Nanobody design against Piscirickettsia adenosylhomocysteine nucleosidase

The binder covers a largely helical surface of Piscirickettsia adenosylhomocysteine nucleosidase, where isoleucines and histidines lie among polar side chains, close to both ends of the target chain. The binder is a 115-residue nanobody, numbered sequentially rather than by an antibody scheme. Every structure and outcome here is a model's prediction, and none comes from experiment.

Target sequence: MTIAILVAMEEEVQLLKEHTTGITHEINNILFHEAKIYNQDALIVQTNIGKVNAAMATTLLIERFKPSLVINTGTAGGFHQDLTIGDIIIADKVLHNDVDVTGFGYAYGQIPGLPTHFEPDEHAKIHAEITCQQANLTYYIGTIATGDSFLSTPFLIDRAKTNINNLYAGEMEAAAVAQVCFHANVPALFIRAISDIAGTDDQEKDFSANIQTASKKYTHFISEFFKQHANPLKIKL

Starting nanobody: QVQLQESGGGLVQAGGSLRLSCAVSGISIEDYVMYWYRQAPGKQRELVAIIGPGDFIRYADSAKGRFTISRDNTKNTVYLQMDNLKPEDTAVYYCNAHTIFEDYWGQGTQVTVSS

Predicted starting complex, target first:
């Protein structure tokens, strides 16, 4: 039973690597690091940035490693007024913010033939909430929107806010991971830590300044998530 | 071997109360997320209540204000106190223990609420 943890960037993987065993697979320029977290087998995957890279990495992951759960994590831009840097977003919905086939009667973000959005595994989401509460991590549940553009211009931000209800976070991989997991019937969970707030001055500079703070938060989440499920006590009655 | 055994169901008049119990062996309930589900004839199984580690408790909208989930870790037992019962609460009630890797179900207990 293996849990796969997907992040896009080298900067996002650094703290997670303390869990690695030293065995790394490279397939099509994608790195798969074997790991063990609280005696649970894990695989840390560097997907590279963007929807195409994330989809390719997730497909290879599922075919070669057969994970029991896929957790996509990393940083994201915040879209809700209550958010501060380092807050955790647990997705209840994930959708593409750059798919628009509405002229043919589909919903915004809907790829024809697929659901209007993707949802995480409900049990994994409940465990993620419990993890955040037990670890005293500030968290919110809401929509994560995915696209191949960094959402920092007024046009892109306004488009996302106008078209997406309950939008909390924007990033560049989650819906691609979700779509592949949907096709493969693999349970998925989407967790992001806020590194910047959409629409603020110098948003790109804030992203660079806060990536380490955000990385500590989702890495802490991952460690606590595994700690809570690593060795359930058995009782004799 | 992990076993979950529900009890406490039965026939009750509308407005009445029942307390369901789920006795668990083979695992410690304090380390698991415990669920109550119900299934009426011809309908899909639906969530009723959740109790997890710490003070994590959640209720379905249909249960809020009328049902109370609790546990006794020394008896390794989960409870569902059901008050102000309505005919639409008639269903088989199931206890479930869930982790990321494990999913255990009881056999269910019938609750019937007469008008």
């Amino acid at each position: 039973m293996t849990i796969a943890i997907l992040v896009a960037m080298e900067e996002e993987v650094q703290l997670l690597k303390e869990h690695t065993t030293g065995i790394t697979h490279e397939i099509n320029n994608i790195l798969f690091h074997e790991a063990k977290i609280y005696n649970q087998d894990a695989l840390i995957v560097q997907t590279n940035i963007g929807k195409v890279n994330a989809a390719m990495a997730t497909t290879l992951l599922i075919e070669r490693f057969k994970p029991s759960l896929v957790i996509n994590t990393g940083t994201a831009g915040g879209f809700h007024q209550d958010l501060t840097i380092g807050d955790i977003i647990i997705a209840d919905k994930v959708l593409h913010n750059d798919v628009d086939v509405t002229g043919f009667g589909y919903a915004y973000g809907q790829i024809p033939g697929l659901p209007t959005h993707f949802e995480p595994d409900e049990h994994a989401k409940i465990h993620a909430e419990i993890t955040c509460q037990q670890a005293n991590l500030t968290y919110y549940i809401g929509t994560i929107a995915t696209g191949d553009s960094f959402l920092s211009t007024p046009f892109l931000i306004d488009r996302a806010k106008t078209n997406i209800n309950n939008l909390y976070a924007g990033e560049m991989e989650a819906a691609a991971v979700a779509q592949v997991c949907f096709h493969a019937n693999v349970p998925a969970l989407f967790i992001r830590a806020i590194s910047d707030i959409a629409g603020t001055d110098d948003q790109e500079k804030d992203f660079s300044a806060n990536i380490q703070t955000a990385s500590k938060k989702y890495t802490h989440f991952i460690s606590e998530f595994f700690k809570q499920h690593a060795n359930p006590l058995k009782i004799k009655l | 071997q992990v076993q979950l055994q529900e009890s406490g169901g039965g026939l009750v008049q509308a407005g009445g109360s029942l307390r369901l119990s789920c006795a668990v062996s083979g695992i410690s309930i304090e380390d698991y997320v415990m669920y109550w589900y119900r299934q009426a004839p011809g309908k899909q199984r639906e969530l009723v209540a959740i109790i997890g580690p710490g003070d994590f408790i959640r209720y379905a909208d249909s249960a809020k204000g009328r049902f109370t989930i609790s546990r006794d870790n020394t008896k390794n037992t989960v409870y569902l106190q059901m008050d102000n019962l309505k005919p639409e609460d008639t269903a088989v009630y199931y206890c479930n223990a869930h982790t990321i890797f494990e999913d255990y179900w009881g056999q269910g207990t019938q609750v019937t609420v007469s008008s």

At the start, the nanobody's Y35, Y37 and H98 gather around target H123, while V33 rests on target H127 and I130. In CDR2, I50, P53 and F56 cover the target helix from I126 to Q133, and R58 forms a salt bridge with target E129. In CDR3, I100 lies against target H127, F225 and H229, and F101 reaches the target's N-terminus. Each round mutates the parent, meaning the best design so far, and is compared with it. All mutations are in the nanobody.

Round 1. Annotation for I27A/F101R: predicted to be affinity-neutral. F101 lies against target M1, I3 and Q40. Arginine loses I3 but still contacts M1 and Q40, adding hydrogen bonds to Q40 and the M1 backbone. In CDR1, A27 gives up only a faint contact with target I235. Polar bonds may compensate for the missing ring at 101. The parent is unchanged.

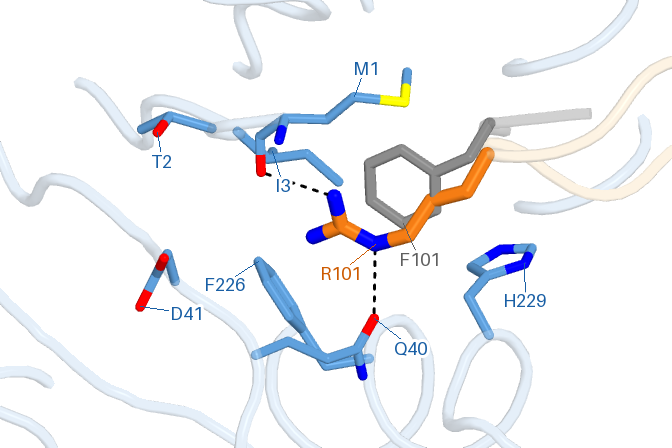
F101R near target M1, I3 and Q40, with the old side chain gray, the new one orange and target residues blue. Only one of the repeated predictions is pictured each time, with dashes for its possible hydrogen bonds; the text counts only contacts that most of the models share.

Round 2. Incorporating D31Y/F56N is predicted to reduce affinity sharply. D31 in CDR1 has no lasting target contact, whereas F56 spreads across target I126, E129, I130 and Q133. The variant cannot be placed reliably, so its contacts are unknown. A small polar amide is probably a poor cover for those isoleucines, though the new tyrosine may also contribute. Neither mutation is kept.

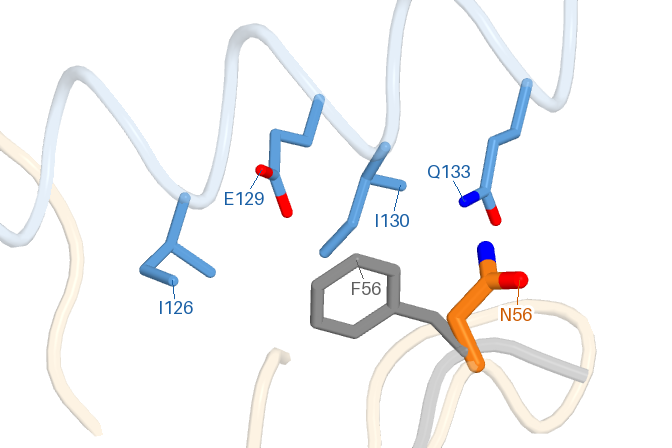
F56N, laid onto the parent's pose, beside target I126, E129, I130 and Q133.

Round 3. Entry for the P53D/F101A variant. Predicted verdict: severely impaired binder. In the parent, P53 rests on target I130, and F101 on target M1, I3 and Q40. No dependable binding geometry emerges for the variant. Aspartate brings charge toward a hydrophobic residue and alanine removes most of a contacting side chain, so either could be responsible. The parent stays.

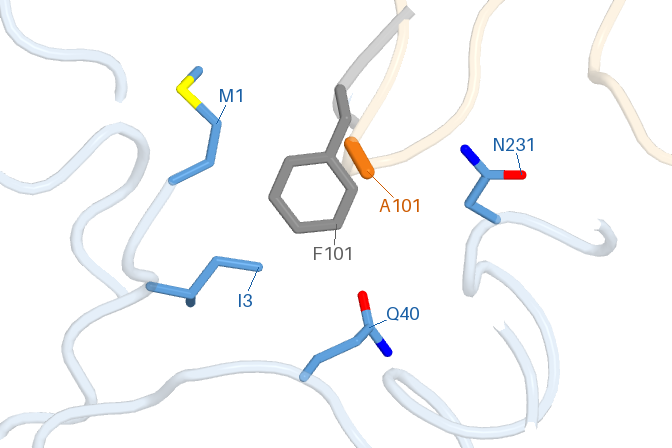
F101A with target M1, I3, Q40 and N231.

Round 4. Annotation for S28A/F56T/F101S: strongly affinity-reducing in the model. S28 in CDR1 only grazes target K234 and I235, but the phenylalanines cover the target's I126 to Q133 stretch and its N-terminal patch. The variant's position is uncertain. Replacing both rings with small hydroxyl side chains plausibly removes too much nonpolar surface, and all three mutations are dropped.

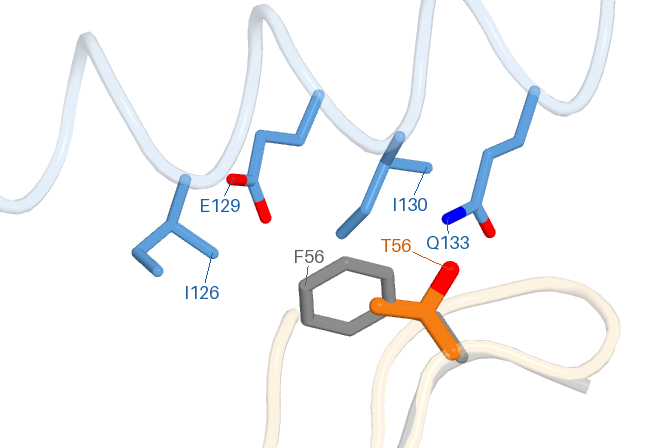
F56T, superimposed on the parent's pose, with target I126, E129, I130 and Q133.

Round 5. Incorporating P53G/F56L is expected to lower affinity greatly. Both original CDR2 residues contact target I130, and the variant has no trustworthy pose. Leucine remains hydrophobic but lacks the broad, flat face of phenylalanine, while glycine frees a backbone that proline restrains. Lost shape, a looser loop or both could explain the result. The parent is retained.

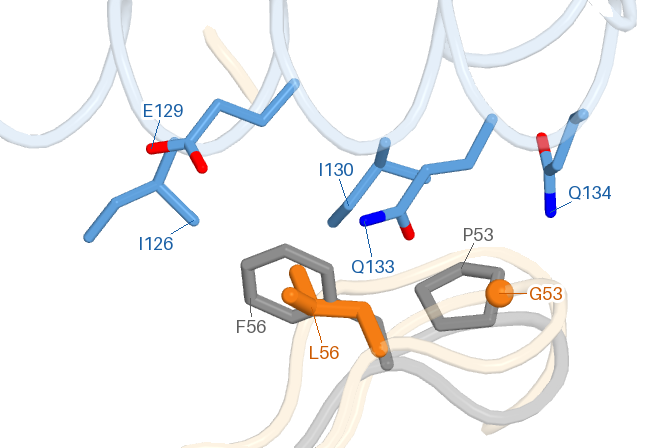
F56L and P53G beside target I126, I130, Q133 and Q134.

Round 6. Entry for I27T/G52F/I100L. Computed verdict: a much weaker binder. I27 skims target I235, G52 in CDR2 skims target I130, and I100 nestles against target H127, F225 and H229. The model cannot settle the variant on the target. A ring at 52 might crowd the helix, and leucine at 100 might fit differently, but these effects cannot be separated. Nothing carries forward.

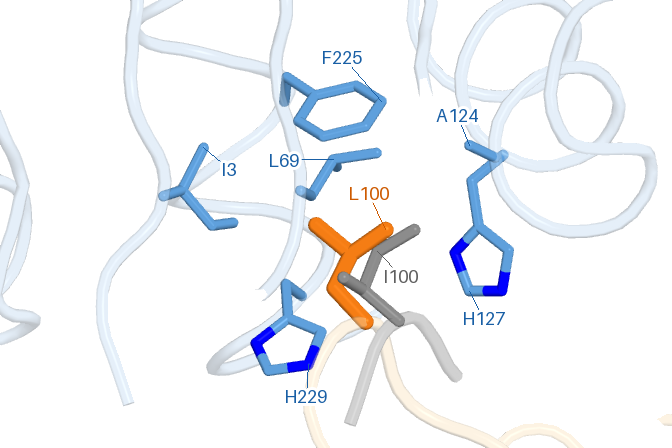
I100L among target I3, H127, F225 and H229.

Round 7. Annotation for H98Y/D103N: predicted to be affinity-enhancing. In CDR3, Y98 keeps the packing against target H123 but loses the histidine's hydrogen bond to it. N103 lightly touches H123, where D103 has no steady contact. Elsewhere, binder N96 gains a hydrogen bond to H123, and framework Y37 and L47 engage target E122 through a hydrogen bond and packing, respectively. P53 eases off target I130. The gain may reflect a better fit around E122 and H123, or less negative charge near an acidic stretch. This variant becomes the parent.

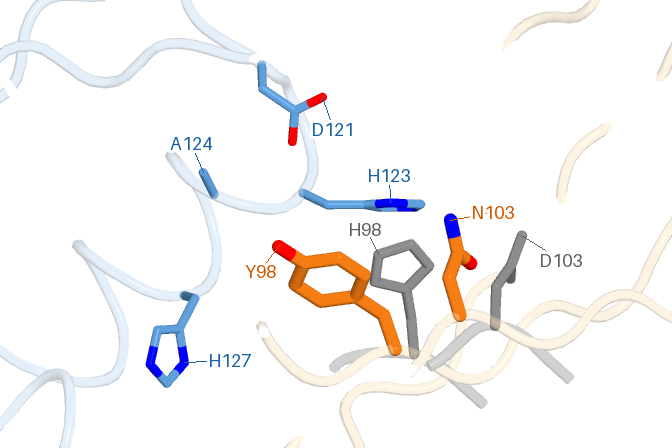
H98Y and D103N with target D121, H123, A124 and H127.

Round 8. Incorporating Y35H/I100L causes a large drop in predicted affinity. Y35 in CDR1 lies against target H123 and I126, which the smaller histidine hardly reaches. L100 keeps target H127, F225 and H229 but exchanges I3 for L69 and A124. The pose shifts: P53 returns to target I130, while the newly gained contacts of Y37, L47 and N96 disappear. Either mutation could drive that movement, and both are discarded.

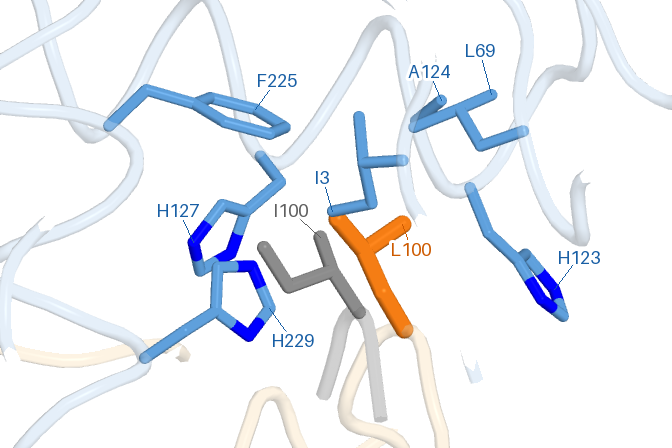
I100L near target I3, L69, A124, H127 and F225.

Round 9. Entry for the V33I/N103S variant. Predicted verdict: impaired binder. V33 in CDR1 contacts target I130, and isoleucine adds I126 and H127. However, Y35 loses its packing on target I126, Y37 and L47 lose their hold on target E122, and S103 lacks the light touch on target H123. Extra bulk at 33 may displace useful neighbouring contacts. The parent stands.

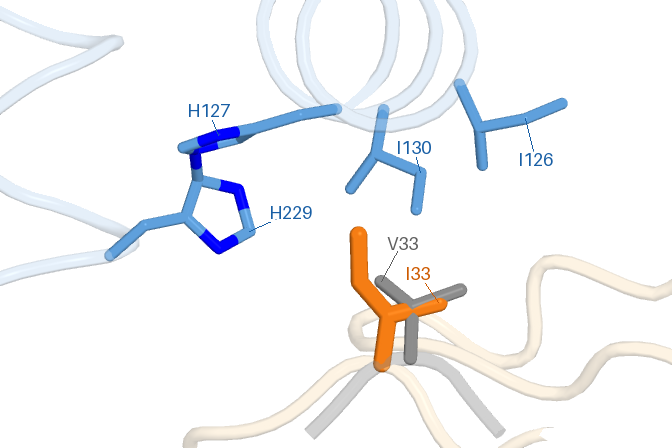
V33I with target I126, H127, I130 and H229.

Round 10. Annotation for F56L/N96G: modelled as strongly affinity-reducing. The mutations remove the ring covering target I126, E129, I130 and Q133, along with the CDR3 amide that hydrogen-bonds to target H123. No reliable complex is available to show new contacts. Leucine again accompanies a large loss at 56, but again alongside a new glycine that could share the blame. Neither is adopted.

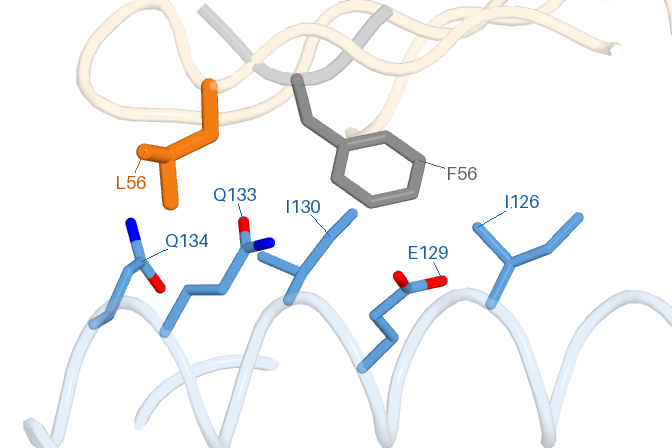
F56L beside target I126, E129, I130 and Q133.

Round 11. Incorporating P53R/N103Q is predicted to reduce affinity. P53 only brushes target I130 and Q134, whereas arginine lies along Q134 and hydrogen-bonds to the target Q228 backbone. D31 also gains contact with target P232. Against this, Q103 leaves target H123, and the same Y35, Y37 and L47 contacts vanish as in round 9. The additions apparently fail to repay those losses, and the parent remains.

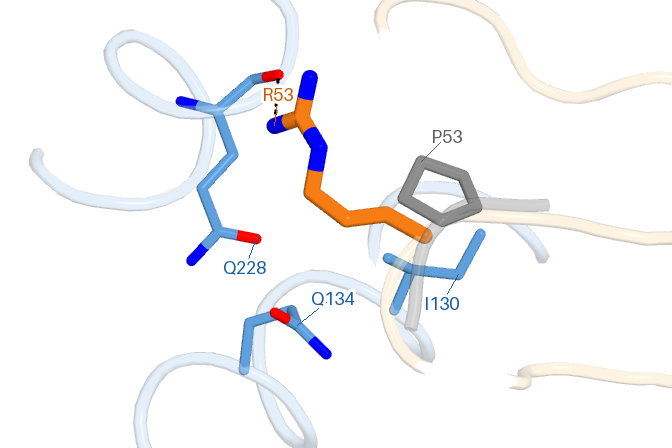
P53R with target I130, Q134 and Q228.

Round 12. Entry for V33D/G54A/F101L. Predicted verdict: improved binder. D33 preserves the contact with target I130 and adds a hydrogen bond to H127, a natural partner for a carboxylate. A54 in CDR2, like glycine, just grazes target Q134. L101 keeps target Q40 but gives up M1, I3, F226 and H229. Y37 now packs against target H123 and P53 against target I130, although R58 approaches the like-charged target K125. The new hydrogen bond is a plausible source of the gain, but no mutation is tested alone. All three enter the parent.

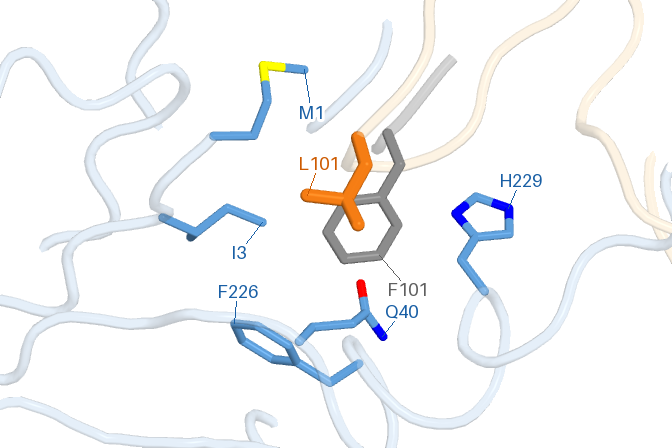
F101L among target M1, I3, Q40, F226 and H229.

Round 13. Annotation for I27A/F56H: predicted to be strongly affinity-reducing. Position 27 has no persistent contact before or after. F56 covers target I126, I130 and Q133, while histidine holds only I130, and P53 loses its packing there. Since I27A also appears in the neutral round 1, the smaller, more polar ring at 56 is the likelier cause. The parent is kept.

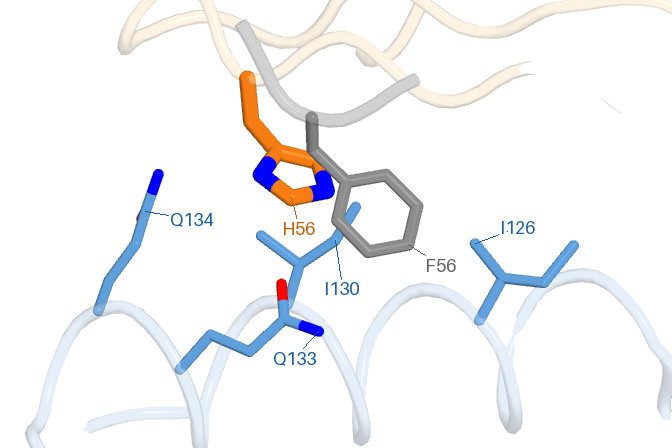
F56H beside target I126, I130, Q133 and Q134.

Round 14. Incorporating I100L/N103G is expected to cut affinity steeply. Leucine retains isoleucine's contacts with target I3, H127, F225, F226 and H229, including the bond from its backbone to H229. G103 loses a marginal contact with target H123, and Y37 stops packing on that residue. These small changes do not explain so large a loss. Both mutations are set aside.

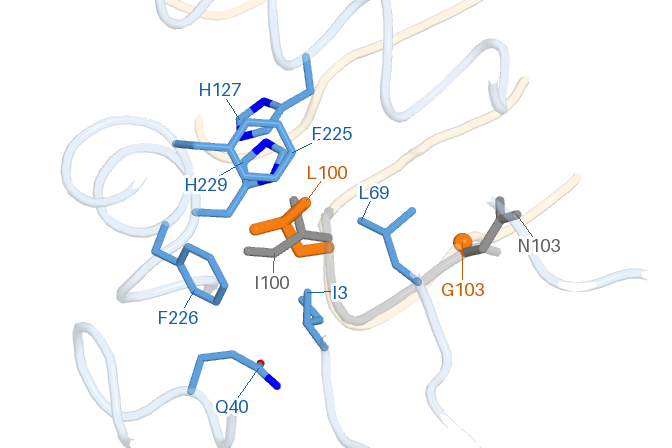
I100L and N103G with target I3, H127, F225, F226 and H229.

Round 15. Entry for G26A/I50M/R58K. Computed verdict: roughly equivalent binder. In CDR1, A26 turns a glancing contact with target I235 into a hydrogen bond between backbones. In CDR2, M50 settles on target I126, which I50 hardly touches. K58 also meets I126, keeps the salt bridge to target E129 and stays near target K125. The added contacts bring no clear predicted benefit, so the parent is unchanged.

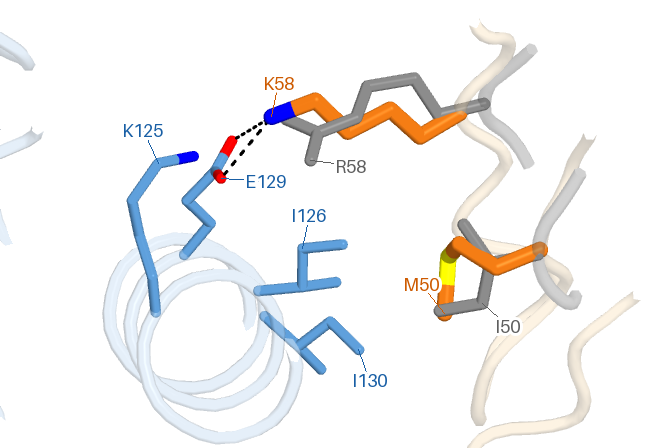
R58K and I50M near target K125, I126, E129 and I130.

Round 16. Annotation for D33I/E102G: affinity-reducing in the model. I33 packs against target I126, H127 and I130 but cannot make aspartate's hydrogen bond to H127. In CDR3, G102 forfeits a salt bridge to target K234. The D31 backbone gains a bond to target H229 and R58 moves away from target K125, while Y37 and I100 lose packing on target H123 and H127, respectively. Trading polar partners for nonpolar contact seems unfavorable here. The parent stays.

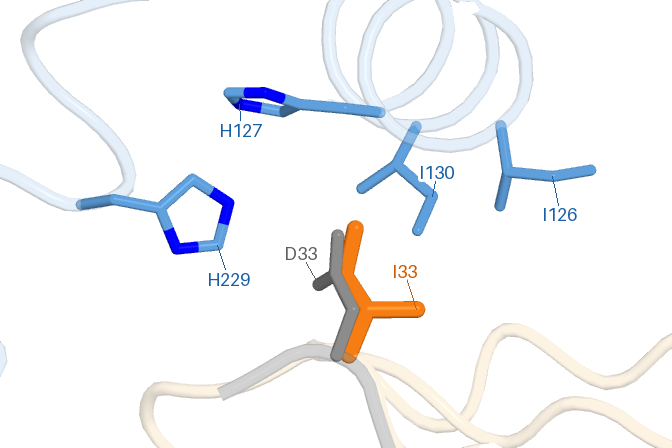
D33I with target I126, H127, I130 and H229.

Round 17. Incorporating G52A/A54G is predicted to boost affinity. G52 has no stable contact, and alanine just reaches target I130. Restoring glycine at 54 removes a faint contact with target Q134. Y37 takes over from L47 in packing against target E122, P53 loses its packing on target I130, and R58 is no longer close to target K125. A subtle CDR2 adjustment with less repulsion may help, though the direct contacts explain little. The variant becomes the parent.

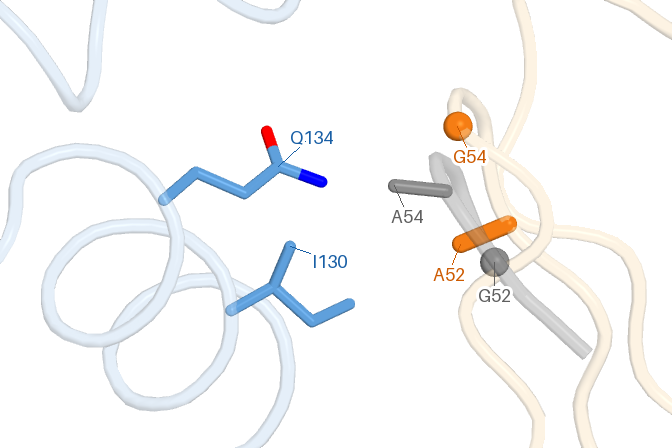
G52A and A54G beside target I130 and Q134.

The round 17 design is the best overall and is predicted to bind far better than the start, with a confidently modelled interface. It carries V33D/G52A/H98Y/F101L/D103N.

Final nanobody: QVQLQESGGGLVQAGGSLRLSCAVSGISIEDYDMYWYRQAPGKQRELVAIIAPGDFIRYADSAKGRFTISRDNTKNTVYLQMDNLKPEDTAVYYCNAYTILENYWGQGTQVTVSS

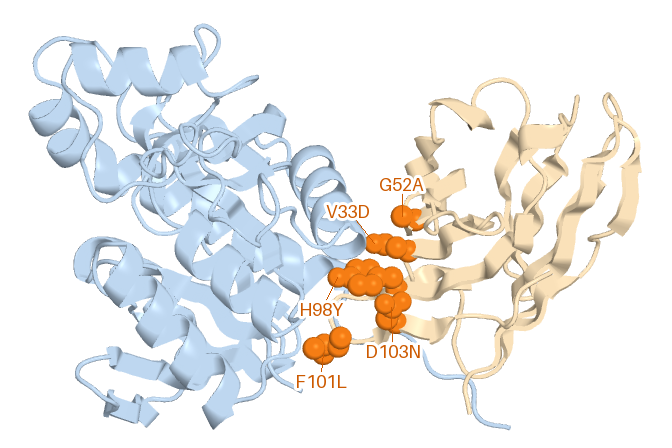
The final complex, with the target pale blue, the binder pale orange and side chains that differ from the start as orange spheres.

The predictions favor two hydrophobic anchors on the binder: F56 on target I130 and Q133, and I100 among target I3, H127, F225, F226 and H229. Every variant replacing either fares far worse, even with leucine, although each also carries other mutations. Around target H123, they favor aromatic side chains at Y35, Y37, Y98 and framework W105, with hydrogen bonds from N96 to H123 and from Y37 to target E122. Asparagine at 103 accompanies the gains despite little direct contact.

Polar partners complete the modelled interface. D33 bonds to a target histidine, H229 in the final complex, a positive side chain at 58 pairs with target E129, and E102 pairs with target K234. CDR1 runs along the target's P232 to I235 tail, partly through backbone hydrogen bonds. Position 52 appears to suit a small residue, while 101 accepts leucine or arginine in the combinations tried. The predictions argue against smaller or polar residues at 56, leucine at 100, isoleucine at 33, and new contacts gained at the expense of those around target E122 and H123.